# Substitutions in a minibinder against a quercetin dioxygenase-like cupin

The target is a quercetin dioxygenase-like cupin family protein from Actinomycetes, and the sequence may cover only one domain of it.

Target sequence: MQIVRAAERRTSTTPNATMTTLASPTLGGAQSSLWLVEMPAGIRGPEHSFAGEIVWSLTAGSGIVRVGEVESPLEAGDTVVIPAGELRQFTAGSTGFSGVVTVREGEAFLGDGSSAGVPPWVA

Starting minibinder: DALLEELLGEAEDPEEAEDEKWAVLYYMLSRGALRPGASPERRQEVLREAVEAVREERERRRAARR

Modelled complex:
């Protein structure tokens, strides 16, 4: 059993979002990665995929998830399950959004199929 | 990618360089600049924007340490 204490959390910031790693292969020895995401109001997130299934559960705010040509609204309390390899893009609504995210296989891929490696907040 | 190489060459350590590389990547992905159909001109425009944004954030961080 491994406990990751709140003081041990790792925070990563990009222009799109702030991610706080709660558990991962390098934080607590977890096989999956788990992090908090916070996106400022109106911000568009990256369009990419992961090697594994990724699950987003919104804890505050609202937004949109886009897969292909289909956009779906999300509100706090909603959970979206995105299959391995599926390109997606999240956009925060007018009040931003917060969520909890987990992925089983953390290698990220671009739209052309090339690998970007494993993001620091996922590793 | 000369812009990206210059940015990363100015990093204080490998960890900063890796973080900044991902910040640029995610900015470009959010703008659709790396989609298969994106023009080279669009990619360069967005890359310039991304590098500038990351440099500004870097300068804010370094100023806060002083």
């Amino acid at each position: 059993m491994q406990i990751v204490r709140a003081a041990e959390r790792r925070t990563s910031t990009t222009p799109n979002a702030t991610m706080t790693t709660l558990a991962s292969p390098t934080l607590g020895g977890a096989q999956s990665s788990l992090w908090l995401v916070e996106m400022p109001a109106g911000i568009r997130g990256p369009e990419h995929s992961f090697a594994g299934e990724i699950v987003w559960s919104l804890t505050a705010g609202s937004g949109i998830v886009r897969v292909g040509e289909v956009e779906s609204p999300l509100e706090a309390g909603d959970t979206v399950v995105i299959p391995a390899g599926e390109l997606r893009q999240f956009t925060a609504g007018s009040t931003g959004f917060s969520g909890v995210v987990t992925v089983r296989e953390g290698e990220a891929f671009l739209g052309d199929g090339s690998s970007a490696g494993v993001p620091p907040w996922v590793a | 990618d000369a812009l990206l190489e210059e940015l990363l060459g100015e990093a204080e350590d490998p960890e900063e360089a890796e973080d900044e590389k991902w910040a640029v990547l995610y900015y470009m992905l959010s703008r659709g600049a790396l989609r298969p159909g994106a023009s080279p001109e669009r990619r360069q425009e967005v890359l310039r924007e991304a590098v500038e944004a990351v440099r500004e954030e870097r300068e804010r961080r370094r100023a806060a340490r002083r």

All structures and effects on binding described here are computed from predicted models of the interface, and none is measured.

## 1. A23P

The candidate replaces A23, which sits in the binder's second helix and only grazes target T14 and P15. It is a poorer predicted binder than the starting design, which remains the reference. The model finds no reliable placement on the target. Proline lacks the backbone NH that a helix needs for its hydrogen bonding, so distortion of this helix is a likely cause.

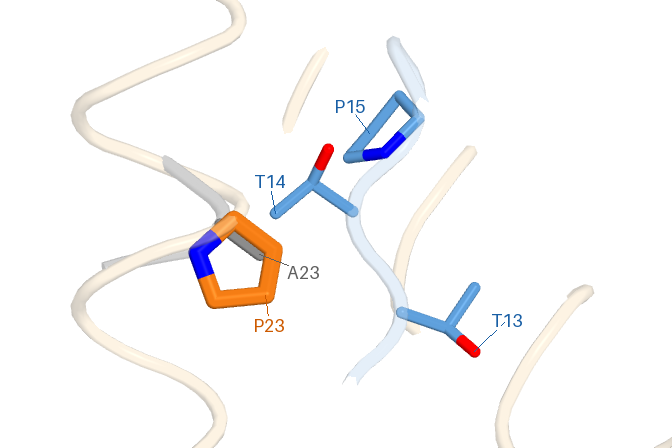
A23P beside target T13, T14 and P15, with the old side chain in gray, the new one in orange and target residues in blue. In every panel, a dashed line is a polar contact in that particular model; the description keeps to bonds found in a majority of the models.

## 2. L25I and P36Y

Binder L25, in helix 2, lies at the edge of contact with target L110 and A116, while P36, in the following loop, brushes target D112. Together the substitutions are predicted to weaken binding, and neither is kept. The binding mode becomes uncertain. Isoleucine suits a helix less well than leucine, and removing proline may loosen the loop, but the two effects cannot be separated.

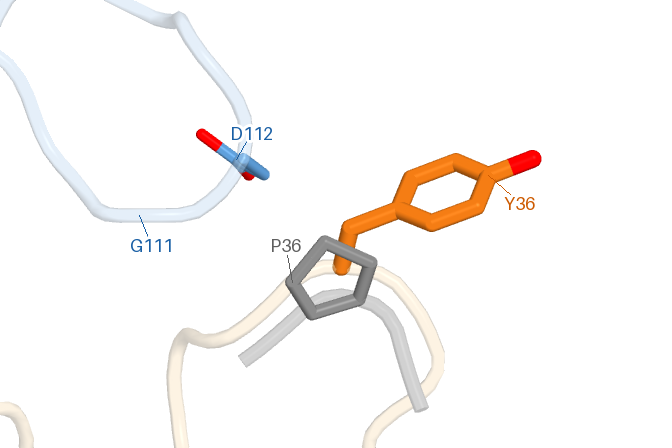
P36Y with target G111 and D112.

## 3. E57L

E57, in the binder's third helix, has no persistent contact with the target. With leucine here, the candidate is expected to be a much stronger binder and becomes the reference. L57 packs against target T13, T14 and P15, while binder L29 loses its contact with target H48. The proline ring and threonine methyl groups offer a nonpolar surface, which leucine can probably cover without the cost of stripping water from a charged glutamate.

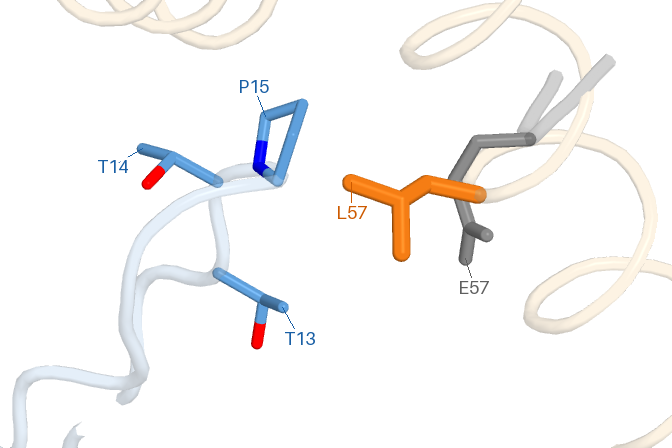
E57L with target T13, T14 and P15.

## 4. E18Y and Y26S

Both positions are in binder helix 2. E18 barely reaches target P120, whereas Y26 packs against target P46, H48 and W121 and forms a hydrogen bond to H48. The modelled interaction gets stronger, and both substitutions join E57L in the reference.

Y18 rests on target P120 and forms a hydrogen bond to the backbone of target V118. S26 gives up the tyrosine's contacts and touches target T14 instead. Binder D19 also gains contact with target P120, while W22 loses contact with target G117. An aromatic ring suits a proline surface, and a smaller residue at 26 may let the helix settle differently, but neither substitution can be credited alone.

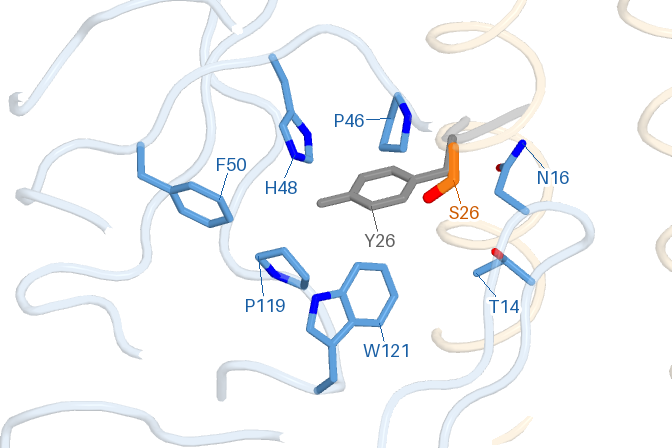
Y26S with target T14, N16, P46, H48, F50, P119 and W121.

## 5. S30H

Binder S30, in helix 2, forms a hydrogen bond to target N16, sits against target G45 and bonds to target Q89 through its own backbone. The histidine candidate ranks far worse and is discarded. No well-defined complex emerges. Serine appears to fill a tight polar site where an imidazole ring would have too little room.

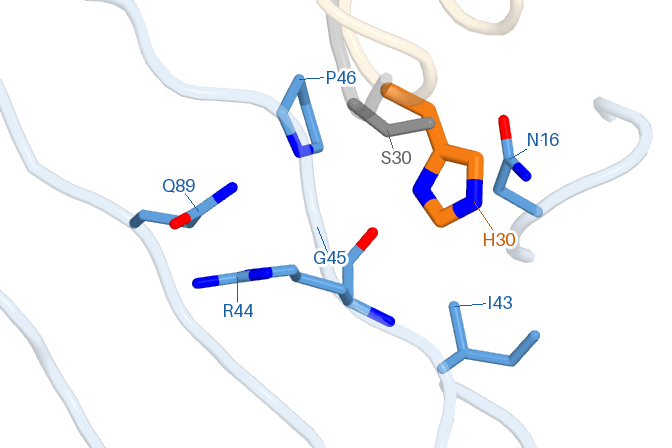
S30H with target N16, I43, R44, G45, P46 and Q89.

## 6. W22M and Y27S

This candidate changes two aromatic residues in binder helix 2. W22 lies across target A116, V118, P119 and P120. Y27 packs against target P15, and its backbone forms a hydrogen bond to target N16. The pair is predicted to weaken binding sharply, so the reference stands. The model cannot dock the candidate with confidence. Both substitutions remove a broad ring from a proline surface, which plausibly explains the loss, although the share of each is unknown.

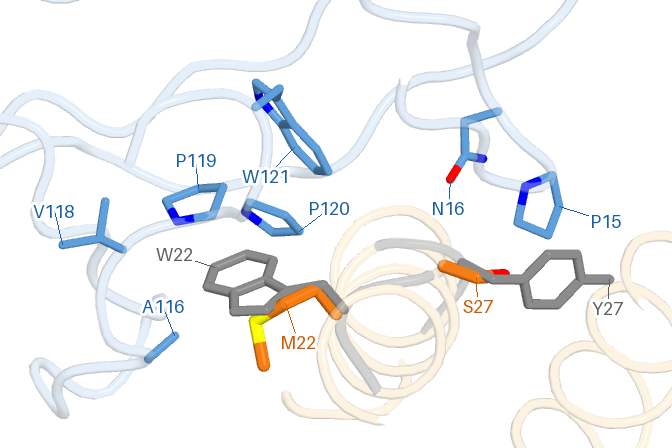
W22M and Y27S, overlaid on the reference pose, with target P15, N16, A116, V118, P119, P120 and W121.

## 7. L29Q

L29, in binder helix 2, packs against target P46 and L110 and shares a backbone-to-backbone hydrogen bond with target E47. Glutamine makes the candidate a much poorer predicted binder, and leucine is retained.

Q29 keeps those contacts and adds packing and a hydrogen bond with target H48, while binder L34 gains contact with target L110. The contacts alone therefore do not explain the result. One possibility is that burying a polar amide between proline and leucine costs more than the new bond returns.

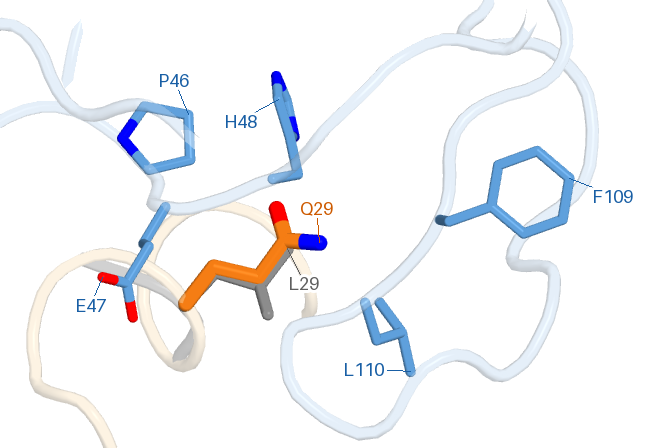
L29Q with target P46, E47, H48, F109 and L110.

## 8. A23P and P36K

In the current reference, A23 of helix 2 packs against target T14, and loop residue P36 still only skims target D112. The modelled interaction gets much weaker with this pair, and both substitutions are dropped.

P23 still touches target T14, but K36 finds no lasting partner. Binder Y18 and D19 both lose contact with target P120, while W22 gains contact with target W121 and S26 bonds to target N16. This rearrangement fits a proline-distorted helix, as proposed for candidate 1, though P36K may also contribute.

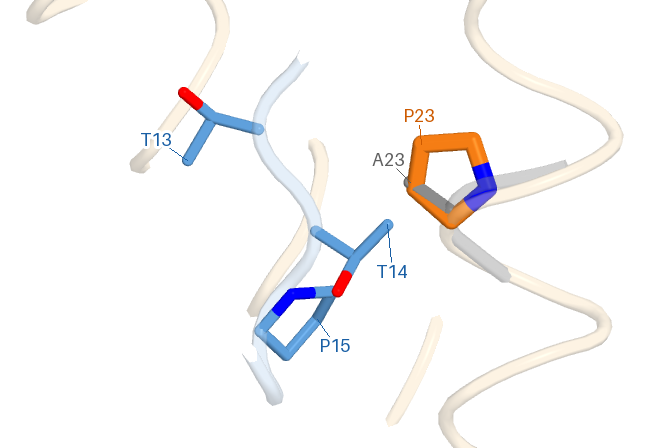
A23P with target T13, T14 and P15.

## 9. E56R

This substitution reverses the charge of E56, a residue in binder helix 3 with no regular target contact. Predicted binding is essentially unchanged, and the reference keeps glutamate. R56 does not engage the target either. Although it adjoins L57 in sequence, the turn of the helix probably points it toward solvent, where either charge is tolerated.

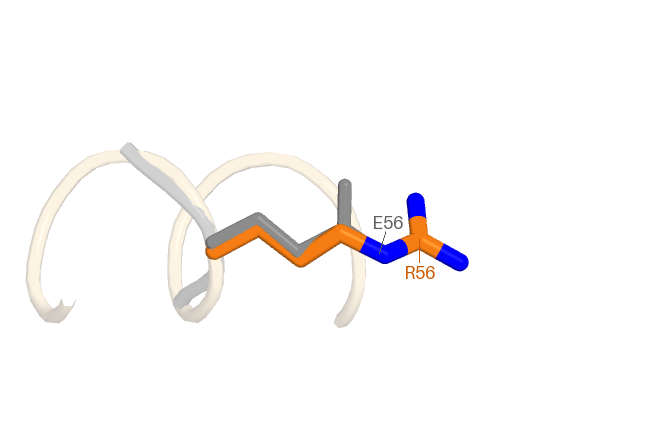
E56R, with no target residue close enough to be drawn.

## 10. Y27F and S30V

In binder helix 2, Y27 covers target P15 and bonds to target N16 through its backbone, while S30 contacts target N16, G45 and Q89. The candidate is expected to be a far weaker binder and is not carried forward. Its position on the target is unresolved.

Each substitution removes a hydroxyl group. Valine cannot reproduce serine's side-chain hydrogen bond and adds branched bulk at a site that also disfavors histidine. That makes S30V a plausible cause, but an effect of Y27F cannot be excluded.

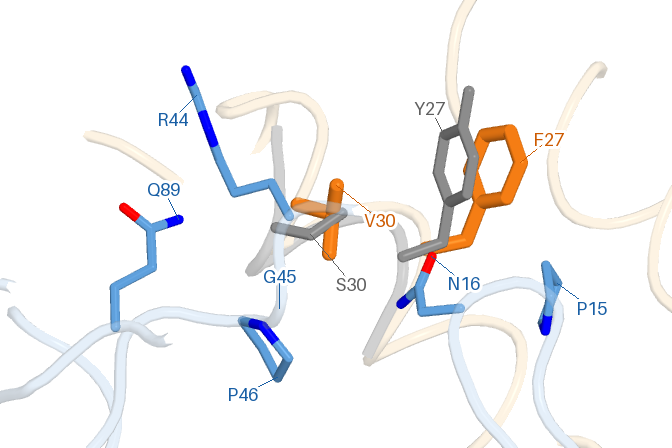
S30V and Y27F with target P15, N16, R44, G45, P46 and Q89.

## 11. R35Y and V54E

Binder R35, in the loop after helix 2, forms a salt bridge with target E47 and lies near the like charge of target R66. V54, in helix 3, packs against target P15. This candidate ranks far worse, leaving the reference in place.

No dependable pose is obtained. Tyrosine cannot maintain the salt bridge, and glutamate brings a charge to a nonpolar contact. Either change could account for the result.

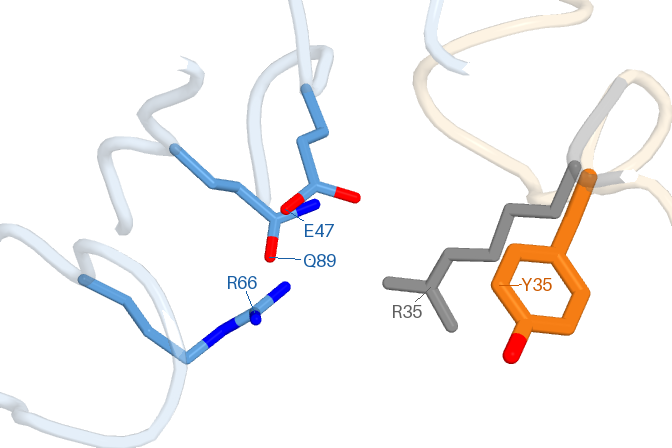
R35Y with target E47, R66 and Q89.

## 12. D19Q

D19, early in binder helix 2, packs against target P120. Glutamine is predicted to strengthen binding, and this candidate becomes the reference.

Q19 keeps the P120 contact and also reaches target S12, where it packs and forms a hydrogen bond. Binder Y18 gains contact with target P119, and W22 with target G117 and W121. The longer, neutral side chain appears to bridge the target's N-terminal strand and C-terminal loop, which may seat the neighboring aromatic residues more closely.

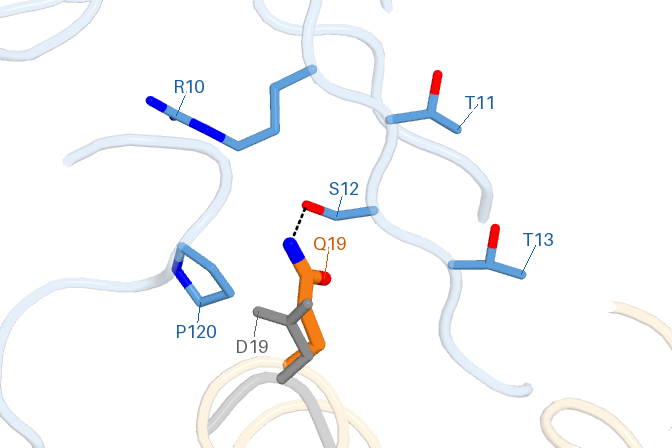
D19Q with target R10, T11, S12, T13 and P120.

## 13. A23S

The candidate adds a hydroxyl group to binder A23, whose methyl packs against target T14. It is a poorer predicted binder, so alanine stays.

S23 retains that contact and bonds to the backbone of target T13, and the backbone of binder S26 bonds to target N16. However, binder Y18 loses contact with target P119, Q19 stops packing against target S12, and Y27 loses its backbone bond to target N16. Binder R31 also approaches the like charge of target R44. The new bonds seem to come with a shift of the helix that costs more elsewhere.

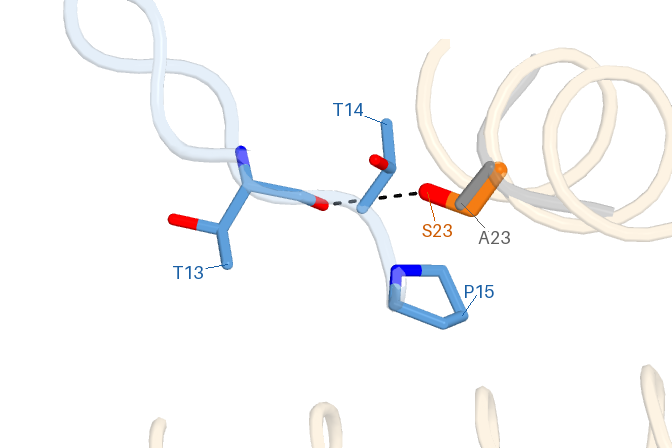
A23S with target T13, T14 and P15.

## 14. R31K

R31, in binder helix 2, lies near target R44 in the starting design but has no consistent contact in the reference. The lysine candidate ranks about the same and is not adopted. K31 also stays clear of the target, and exchanging one long, positive side chain for another probably alters little.

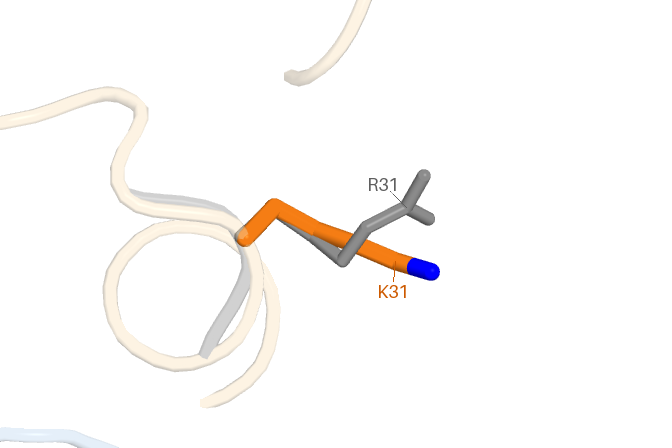
R31K, with no target residue within drawing range.

## 15. G9A

G9 sits in the binder's first helix and makes no sustained contact with the target. The modelled interaction holds roughly level with alanine, and the reference is unchanged. A9 likewise remains outside the interface. Alanine generally stabilizes a helix relative to glycine, but any such benefit does not show in predicted binding.

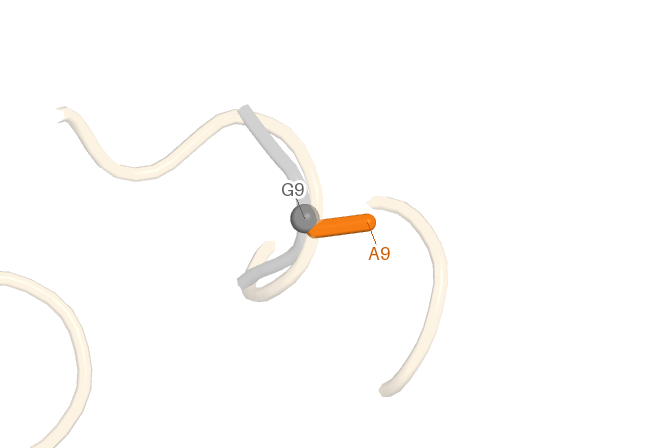
G9A, with no target residue near enough to be shown.

## 16. Y27L

Binder Y27 lays its ring against target P15, and its backbone bonds to target N16. Leucine is predicted to weaken binding greatly, and tyrosine is kept.

L27 still touches P15, but the backbone bond is lost. A branched aliphatic side chain may hold the helix against this loop less well than tyrosine does. The other replacements at 27 come paired with second substitutions, so the roles of the ring and the hydroxyl remain unresolved.

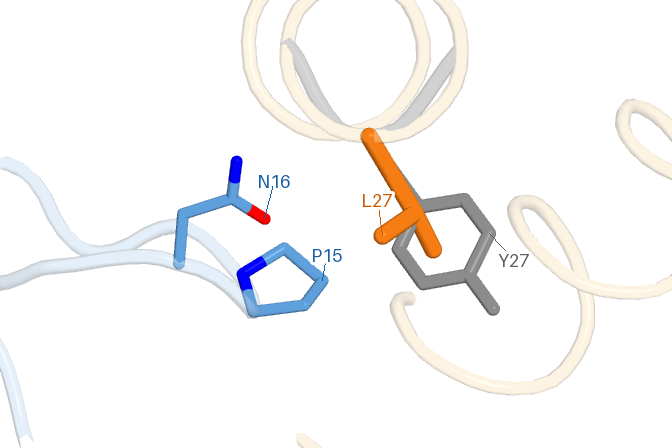
Y27L with target P15 and N16.

## What the predictions favor

The best design is candidate 12, which carries E18Y, D19Q, Y26S and E57L and is expected to be a much stronger binder than the starting design, with a confidently modelled interface.

Final minibinder: DALLEELLGEAEDPEEAYQEKWAVLSYMLSRGALRPGASPERRQEVLREAVEAVRELRERRRAARR

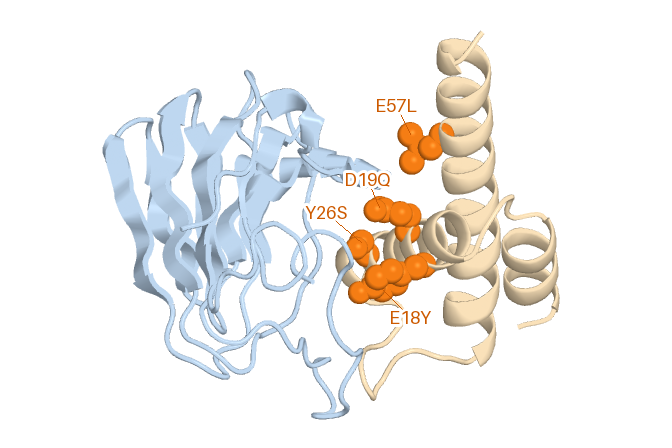
The final complex, with the target in pale blue, the binder in pale orange and side chains that differ from the start as orange spheres.

The predictions favor nonpolar and aromatic cover for the target's proline-containing loops. Binder Y27, A53, V54 and L57 surround target P15, and leucine at 57 gives the largest predicted gain. Y18 and W22 cover target P119 and P120, although neither is tested alone. Position 29 favors leucine over glutamine against target P46 and L110.

Close to the target's surface, small residues are favored: alanine at binder 23 against target T14, serine at 30 beside target N16 and G45, and serine at 26 when paired with Y18. Neutral glutamine at 19 reaches target S12, and R35 supplies a salt bridge to target E47. The substitutions at binder 9, 31 and 56 make little difference.

The predictions argue against proline within helix 2, added bulk at 30 and replacing Y27 with leucine. They also caution against trading a nonpolar contact for an extra hydrogen bond, since L29Q and A23S each add one and still rank worse.